# Design review: a minibinder against a bacterial YCII-related domain-containing protein

The surface this binder covers on its target, a bacterial YCII-related domain-containing protein, takes in an extended stretch near the N-terminus, the short helix and loop that follow it, and nonpolar and acidic patches from later in the chain.

Target sequence: MAKAIKVSDLYSQPPGEFYLLYNLTMIIVLDRKITPEEFENAKEVYPDYIKTVVDTEKSVMAVGGEFHIDCEEALISQGSKLENLYGGGYRVSTKEVEYIAMSNFKPVLNKITYEVMDHEIRKKIYSLTKEYLEI

The binder has 63 residues and four helices.

Starting sequence: PSREEQLLEAVREFVQSFDEAGKEITMDDFAKFLAKYGITREEIGFLAQNDPAFNGLVMFFMR

In silico complex, binder last:
């Protein structure tokens, strides 16, 4: 799928004010299934999406917020190591797990893709996301 | 020049190089640009507020 944009199309993107009005959400750190109230506080209005960052070592996740790096910071502040953090998302309407975030690009750690490619890590992300977010 | 002025110039040069080449900007290109200059979360906000093309990059790639 195309992950590219023409320079001319940069100017037709919605302004950041629009995004904040509709998608300002809370960051919630989970080591158990999310409550319905927490779910609504983490969910973006458009497109029915929850940002996720998973700590595969501690089996915890941070959800919501403005950027994936904010979720990473929340987990690091609670003792997570950057090397164990993987960004993705949860599509609420389809219940699909996503494995892509710009924050996954960490060249200092030799992580040079934004999609998580390791099968065992994807499996862990999937199981935690379904266990904690599917309600 | 201040760090902020240097970053604004770097953004303009980055975007212009793709425009002059007739090339699209990829997620990989944008991520490498951010990493090259060590651009922080706070600086992303500053650049988006002060450069419409950078706002477009954020809205297209970072949502």
């Amino acid at each position: 799928m195309a992950k590219a944009i023409k320079v001319s199309d940069l100017y037709s993107q919605p302004p950041g004010e629009f995004y904040l009005l509709y998608n300002l959400t809370m960051i919630i750190v989970l080591d158990r299934k999310i409550t319905p109230e927490e779910f609504e506080n983490a969910k973006e209005v458009y497109p029915d999406y929850i940002k996720t960052v998973v700590d595969t070592e501690k089996s915890v996740m941070a959800v919501g917020g403005e950027f994936h790096i904010d979720c990473e910071e929340a987990l690091i502040s609670q003792g997570s190591k950057l090397e164990n953090l993987y960004g993705g998302g949860y599509r609420v309407s389809t219940k699909e797990v996503e494995y892509i975030a710009m924050s996954n690009f960490k060249p200092v750690l030799n992580k040079i893709t934004y999609e998580v490619m390791d099968h065992e890590i994807r499996k862990k992300i999937y199981s935690l996301t379904k266990e904690y977010l599917e309600i | 020049p201040s760090r902020e002025e240097q970053l604004l110039e770097a953004v303009r040069e980055f975007v212009q190089s793709f425009d002059e080449a007739g090339k699209e900007i990829t997620m990989d290109d944008f991520a490498k640009f951010l990493a090259k200059y060590g651009i922080t979360r706070e600086e992303i906000g500053f650049l988006a507020q002060n450069d419409p093309a950078f706002n477009g990059l954020v809205m297209f790639f970072m949502r």

All structures and outcomes here come from computational prediction and an assessment of the modelled interface, and none is measured. Each design adds mutations to the parent, meaning the best design so far.

## D28V/N55V/G56N/F60Y

Honestly, the D28V/N55V/G56N/F60Y mutant looks like a step backward in the prediction. In the parent, Asp28 of helix 2 rests against target Tyr114. On binder helix 4, Asn55 hydrogen-bonds to the backbone of target Pro14, Gly56 grazes target Leu10 and Gln13, and Phe60 covers target Lys3, Ala4, Ile5 and Gln13. Valine cannot make a side-chain hydrogen bond, which may matter at position 55, but the mutant cannot be placed reliably and no single mutation can be blamed.

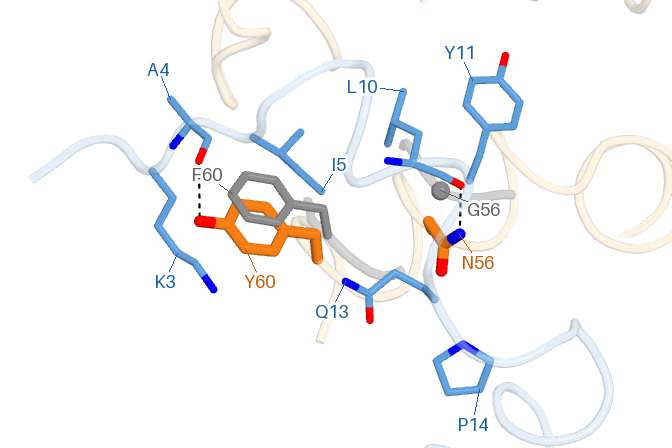
F60Y and G56N near target Lys3, Ile5, Leu10 and Gln13, with old side chains in gray, new ones in orange and target residues in blue. These views use one predicted model apiece and draw its polar contacts as dashes; the discussion ignores those that don't recur across predictions.

## M62F/R63Q

Relative to the parent, M62F/R63Q is predicted to weaken the association with the target. At the parent's C-terminus, Met62 lies against target Phe67 and Arg63 against target Tyr19. The mutant has no dependable binding geometry. Either the rigid ring replacing a flexible chain or the loss of positive charge could be responsible.

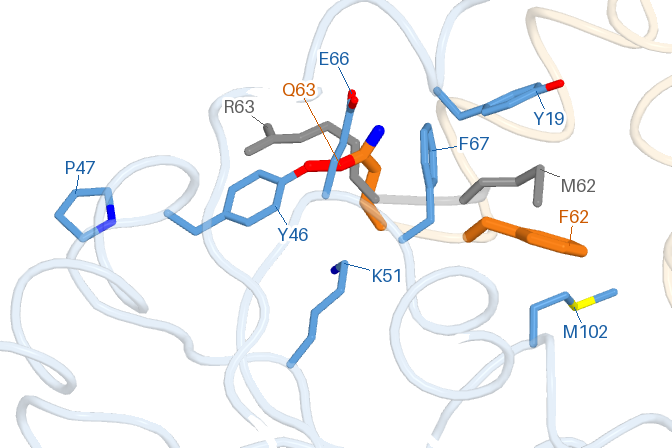
M62F and R63Q with target Tyr19, Glu66, Phe67 and Met102.

## K32G/R63L

K32G/R63L leaves the design a weaker predicted binder. The parent's Lys32 only brushes target Phe105, but glycine there may destabilize helix 2. Leucine also replaces the arginine that meets target Tyr19. The mutant's placement is uncertain, so both explanations remain open, and the starting design stays the parent.

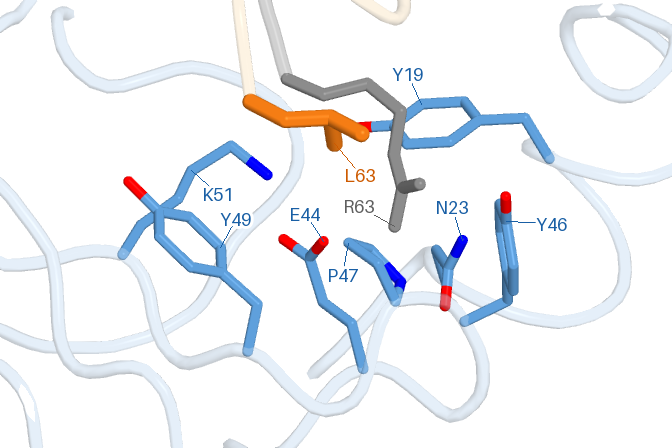
R63L with target Tyr19, Tyr46 and Lys51.

## E42D/P52A/A53M/F60H

The E42D/P52A/A53M/F60H mutant looks like a large improvement in predicted binding. On binder helix 4, Met53 reaches target Leu10 and Tyr11, where alanine meets only Tyr11. Ala52 gives up proline's contact with Tyr11 and just skims Leu10. His60 trades phenylalanine's broad coverage for packing on target Ala2 and Ile5 and a hydrogen bond to the Lys3 backbone. A polar ring plausibly suits this extended stretch, whose backbone offers hydrogen-bond partners.

Binder position 42 makes no lasting contact before or after. Elsewhere, binder Ile44 and Met62 gain target Ile69 and binder Phe61 gains Ala2, while binder Arg41 loses Phe67 and Arg63 loses Tyr19. The credit belongs to the four mutations together, and all carry forward.

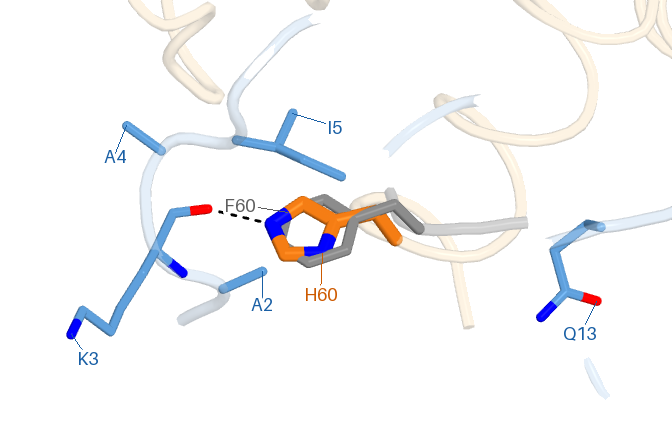
F60H with target Ala2, Lys3, Ala4, Ile5 and Gln13.

## A48S/M53A

Against the new parent, A48S/M53A weakens the modelled association. Binder Ala53 keeps target Tyr11 but lets go of Leu10, and Ser48 on helix 3 loses a faint contact with target Pro15. Binder Ile44 and Met62 leave target Ile69, and Ala35 leaves target Pro107. This lost nonpolar packing may outweigh the new contacts of binder Arg41 with target Glu66 and Phe67, and of binder Ala52 with Tyr11.

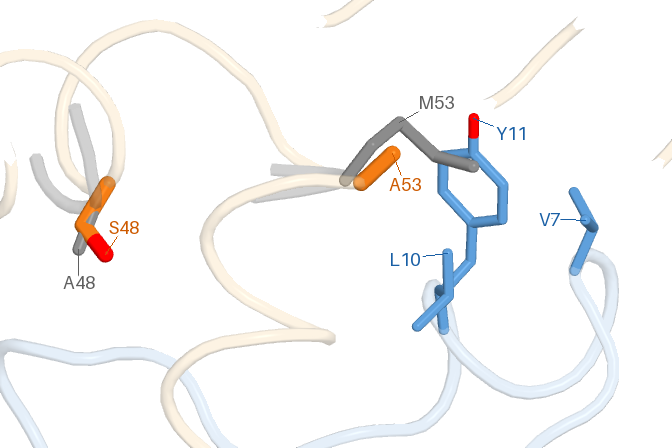
M53A and A48S with target Val7, Leu10 and Tyr11.

## M53N/R63L

M53N/R63L leaves a much weaker binder in the prediction, with no trustworthy pose. Asparagine puts a polar amide where the parent's Met53 meets target Leu10 and Tyr11. The parent's Arg63 now lies along target Glu66 and Phe67 and forms a salt bridge with Glu66, which leucine cannot do. Either mismatch could contribute.

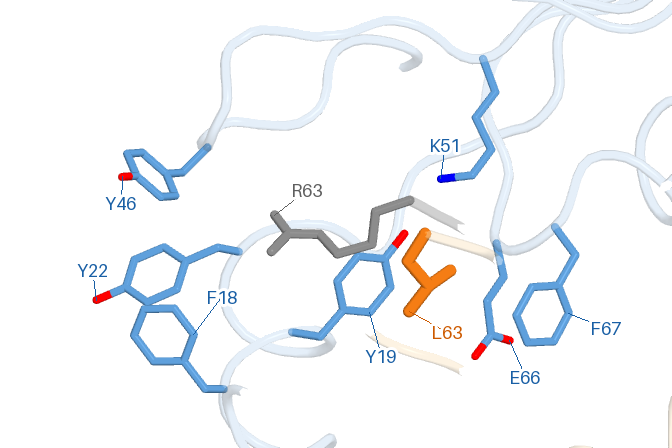
R63L with target Tyr19, Glu66 and Phe67.

## A31T/A52W

As modelled, the A31T/A52W mutant looks like a step backward. Thr31 on helix 2 keeps alanine's contacts with target Phe105 and Tyr114 and adds a hydrogen bond to Tyr114. Binder Trp52 reaches target Pro14 and Pro15, where alanine only skims Leu10, and helix 3 gains contacts with target Glu66 and Phe67. However, binder Met27, Lys32 and Ala35 lose target Met1, Phe105 and Pro107, respectively. The added bulk may unseat helix 2, so that local gains come at a wider cost.

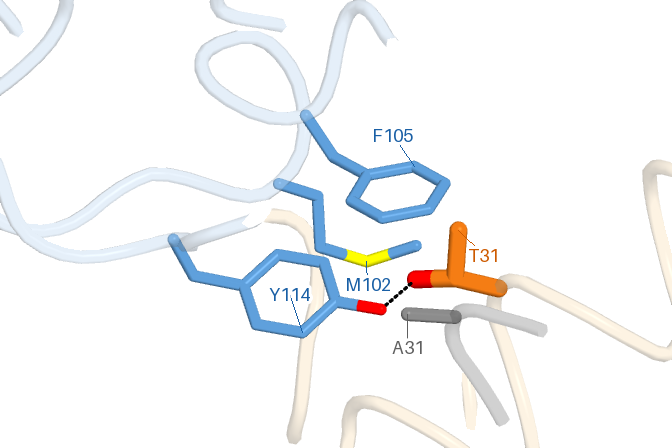
A31T with target Met102, Phe105 and Tyr114.

## T26G/F30V

Relative to the parent, T26G/F30V sharply weakens the predicted association, and no clear binding mode emerges. The parent's loop residue Thr26 hardly reaches target Ala4, while Phe30 on helix 2 presses against target Met102. Valine may be too short to replace that ring, and glycine may loosen the loop that runs beside the target's N-terminal stretch.

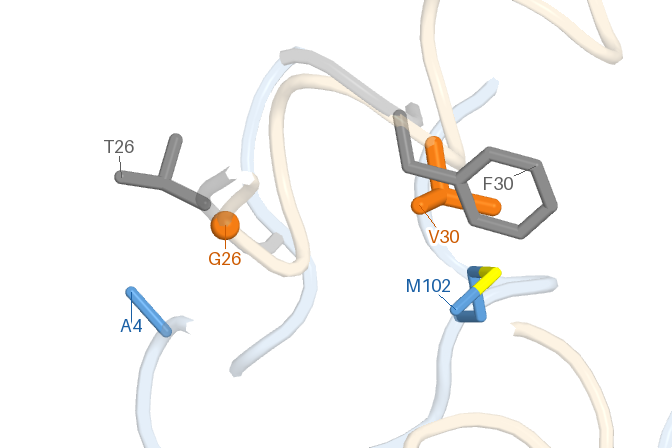
F30V and T26G with target Ala4 and Met102.

## A31I/A52V

A31I/A52V is expected to leave a far weaker binder. Branched side chains replace the parent's Ala31, which sits against target Phe105 and Tyr114, and Ala52, near target Leu10. Crowding is plausible, though there is no reliable complex to confirm it. As with A31T/A52W, both positions grow at once, so their effects cannot be separated.

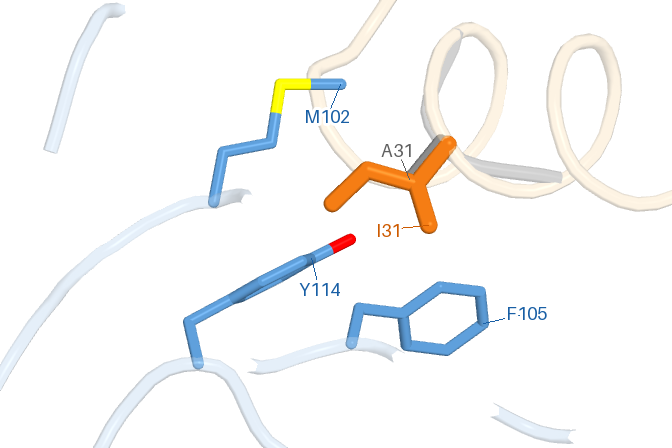
A31I laid onto the parent's pose, with target Met102, Phe105 and Tyr114.

## F18M/E24M

Honestly, the F18M/E24M mutant looks like a long step backward in predicted binding. The parent's loop residue Glu24 lies along target Ala4, Ile5 and Lys6, where its charge may complement the lysine. Phe18 on helix 1 scarcely meets target Val7 and might matter more to the binder's own fold. The mutant's pose is too uncertain to test either idea.

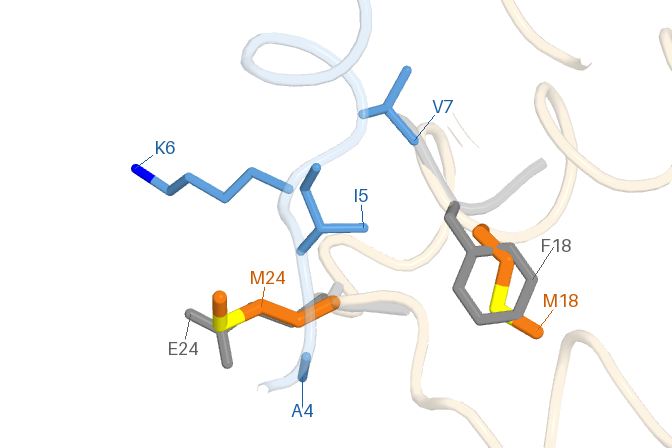
E24M and F18M with target Ala4, Ile5, Lys6 and Val7.

## N55L/M62F

Compared with the parent, N55L/M62F greatly weakens the computed association and leaves the pose unresolved. On the parent's helix 4, Asn55 touches target Pro15, and Met62 fits against target Phe67 and Ile69. Both a nonpolar residue at 55 and phenylalanine at 62 now recur in losing designs, although neither is tested alone.

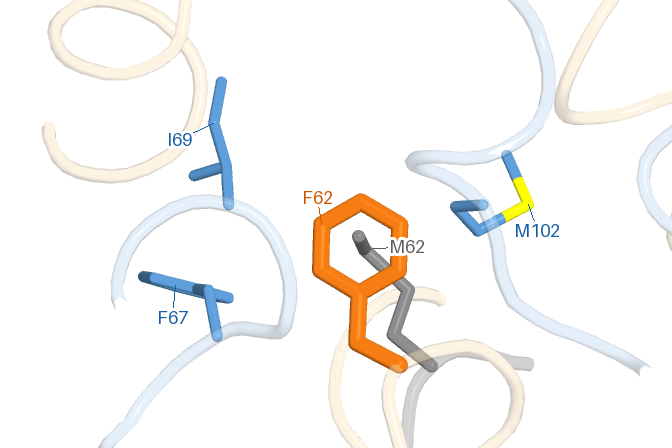
M62F with target Phe67, Ile69 and Met102.

## D19L/M59V

D19L/M59V leaves the design a much weaker predicted binder, without a credible placement. The parent's Asp19 on helix 1 meets target Val7, and Met59 on helix 4 meets target Gln13. Valine is shorter than methionine and less favorable in a helix, which may contribute. The contacts suggest no clear penalty for leucine beside Val7.

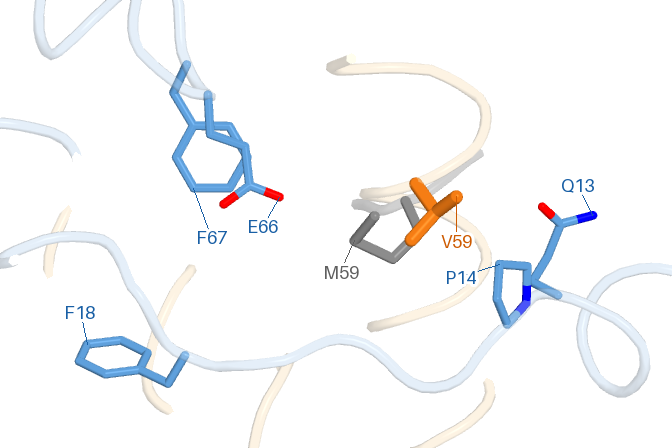
M59V with target Gln13, Pro14, Phe18 and Phe67.

## M27Q/M53A

The M27Q/M53A mutant looks like an improvement in the prediction. At the start of binder helix 2, Met27 packs against target Met1, Met102 and Tyr114. Gln27 keeps Tyr114, hydrogen-bonds to it through the binder's backbone, and restores a backbone pairing with target Lys3 seen in the starting design. Because these bonds use the main chain, glutamine may help indirectly, through how the helix sits.

Binder Ala53 touches both target Leu10 and Tyr11 this time, so methionine is not required there. Binder Val15 gains Leu10 and Ala52 gains Tyr11. Binder His60 moves its hydrogen bond from target Lys3 to the Ala4 backbone, and both it and Phe61 release Ala2. Both mutations carry forward.

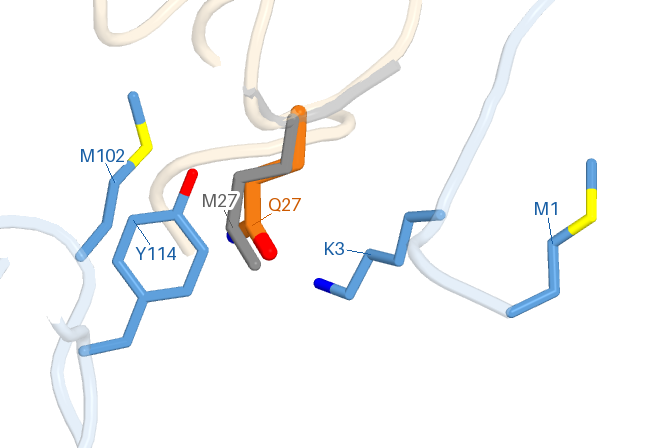
M27Q with target Met1, Lys3, Met102 and Tyr114.

## R41L/F61D

Relative to this parent, R41L/F61D is predicted to weaken the association severely, with no convincing pose. Arg41 on binder helix 3 forms a salt bridge with target Asp70 and lies against Ile69 and Glu73, while binder Phe61 covers target Lys3, Ala4 and Ile5. The mutations remove a positive charge from an acidic patch and put a negative one into a packed site, and both are probably costly.

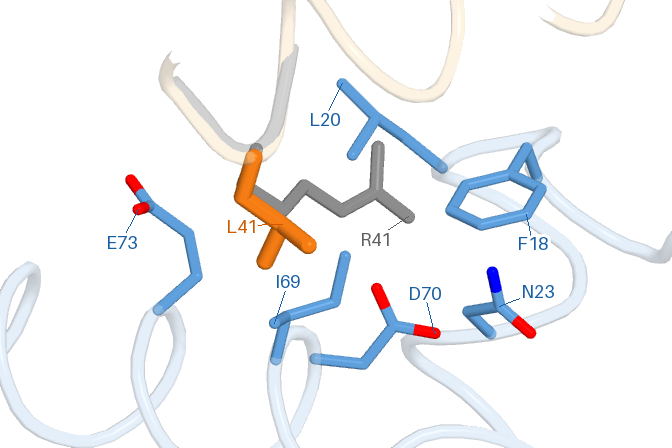
R41L laid onto the parent's pose, with target Ile69, Asp70 and Glu73.

## V15F/L57F

V15F/L57F leaves a far weaker binder as computed. The parent's Val15 on helix 1 meets target Val7 and Leu10, and Leu57 on helix 4 also meets Leu10. Two aromatic rings may overfill this shared space, although the mutant cannot be positioned with confidence.

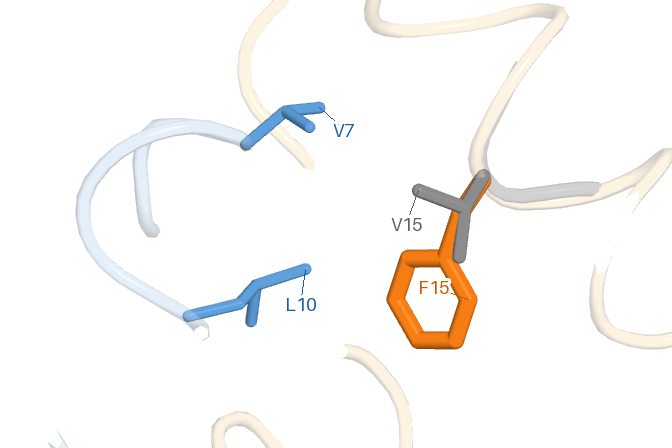
V15F laid onto the parent's pose, with target Val7 and Leu10.

## Q6E/L57M

Honestly, the Q6E/L57M mutant looks like an improvement in modelled binding. Binder Met57 retains leucine's contact with target Leu10, and its unbranched chain may adapt to a space that phenylalanine does not suit. Position 6 on helix 1 has no persistent target contact in either form. Binder Arg41 gains target Leu21, and Met59 shifts from target Gln13 to Tyr19. The contacts do not reveal which mutation helps, and both carry forward.

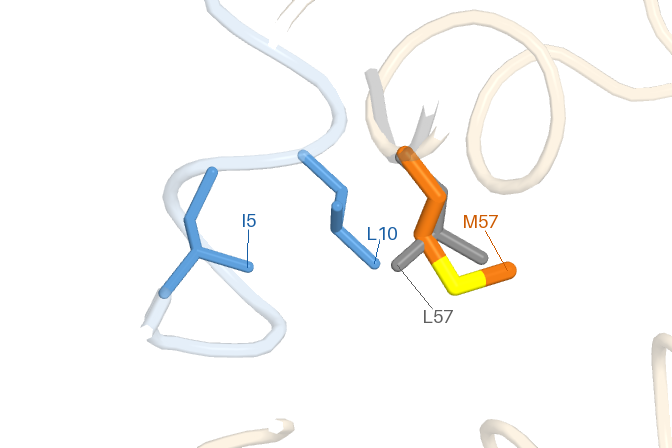
L57M with target Ile5 and Leu10.

## D28A/R41H

Relative to the parent, D28A/R41H greatly weakens the predicted association. Binder Asp28 hydrogen-bonds to target Tyr114 through both backbone and side chain, whereas Ala28 hardly reaches it. Binder His41 keeps much of arginine's packing and hydrogen-bonds to target Tyr19, Asp70 and Glu73, but lacks the Asp70 salt bridge and the bond to the Leu21 backbone. Those losses probably outweigh the new hydrogen bonds, including one from binder Asp42 to target Tyr22.

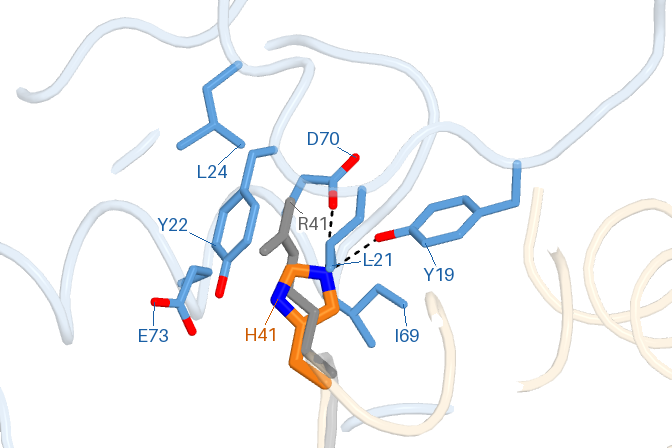
R41H with target Tyr19, Leu21, Ile69, Asp70 and Glu73.

## Q6E/M27Q/E42D/P52A/L57M/F60H

The best design overall carries these six mutations, with position 53 back at alanine. It is predicted to bind far better than the starting design, and its interface is modelled with confidence.

Final sequence: PSREEELLEAVREFVQSFDEAGKEITQDDFAKFLAKYGITRDEIGFLAQNDAAFNGMVMHFMR

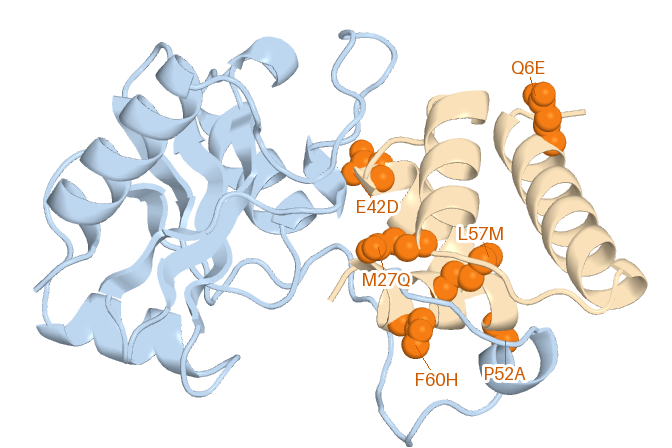
The whole final complex, with the target in pale blue, the binder in pale orange and side chains that differ from the start as orange spheres.

## What this target wants from a binder

Every design changes several residues, so preferences at single positions are inferences. Along the target's N-terminal stretch, the predictions favor backbone pairing from binder Ile25 and Gln27, supported by Glu24, a hydrogen-bonding histidine at 60 and an aromatic ring at 61. Around target Val7, Leu10 and Tyr11, they favor compact or flexible nonpolar side chains: binder Val15, Ala52, Met57, and alanine or methionine at 53, depending on context.

Against target Met102, Phe105 and Tyr114, the favored binder offers a large Phe30, a small Ala31 and a hydrogen-bonding Asp28. Binder Asn55 bonds to the backbone of target Glu17 and Tyr19, while flexible Met59 and Met62 cover target Phe67. The acidic patches favor arginine, with binder Arg41 pairing with Asp70 and binder Arg63 with Glu17 and Glu66.

The predictions disfavor designs that remove those arginines, make binder positions 28 or 55 nonpolar, enlarge 31 and 52 together, put phenylalanine at 15, 57 or 62, shrink 30 or 59, charge 61, or introduce glycine in or just before helix 2.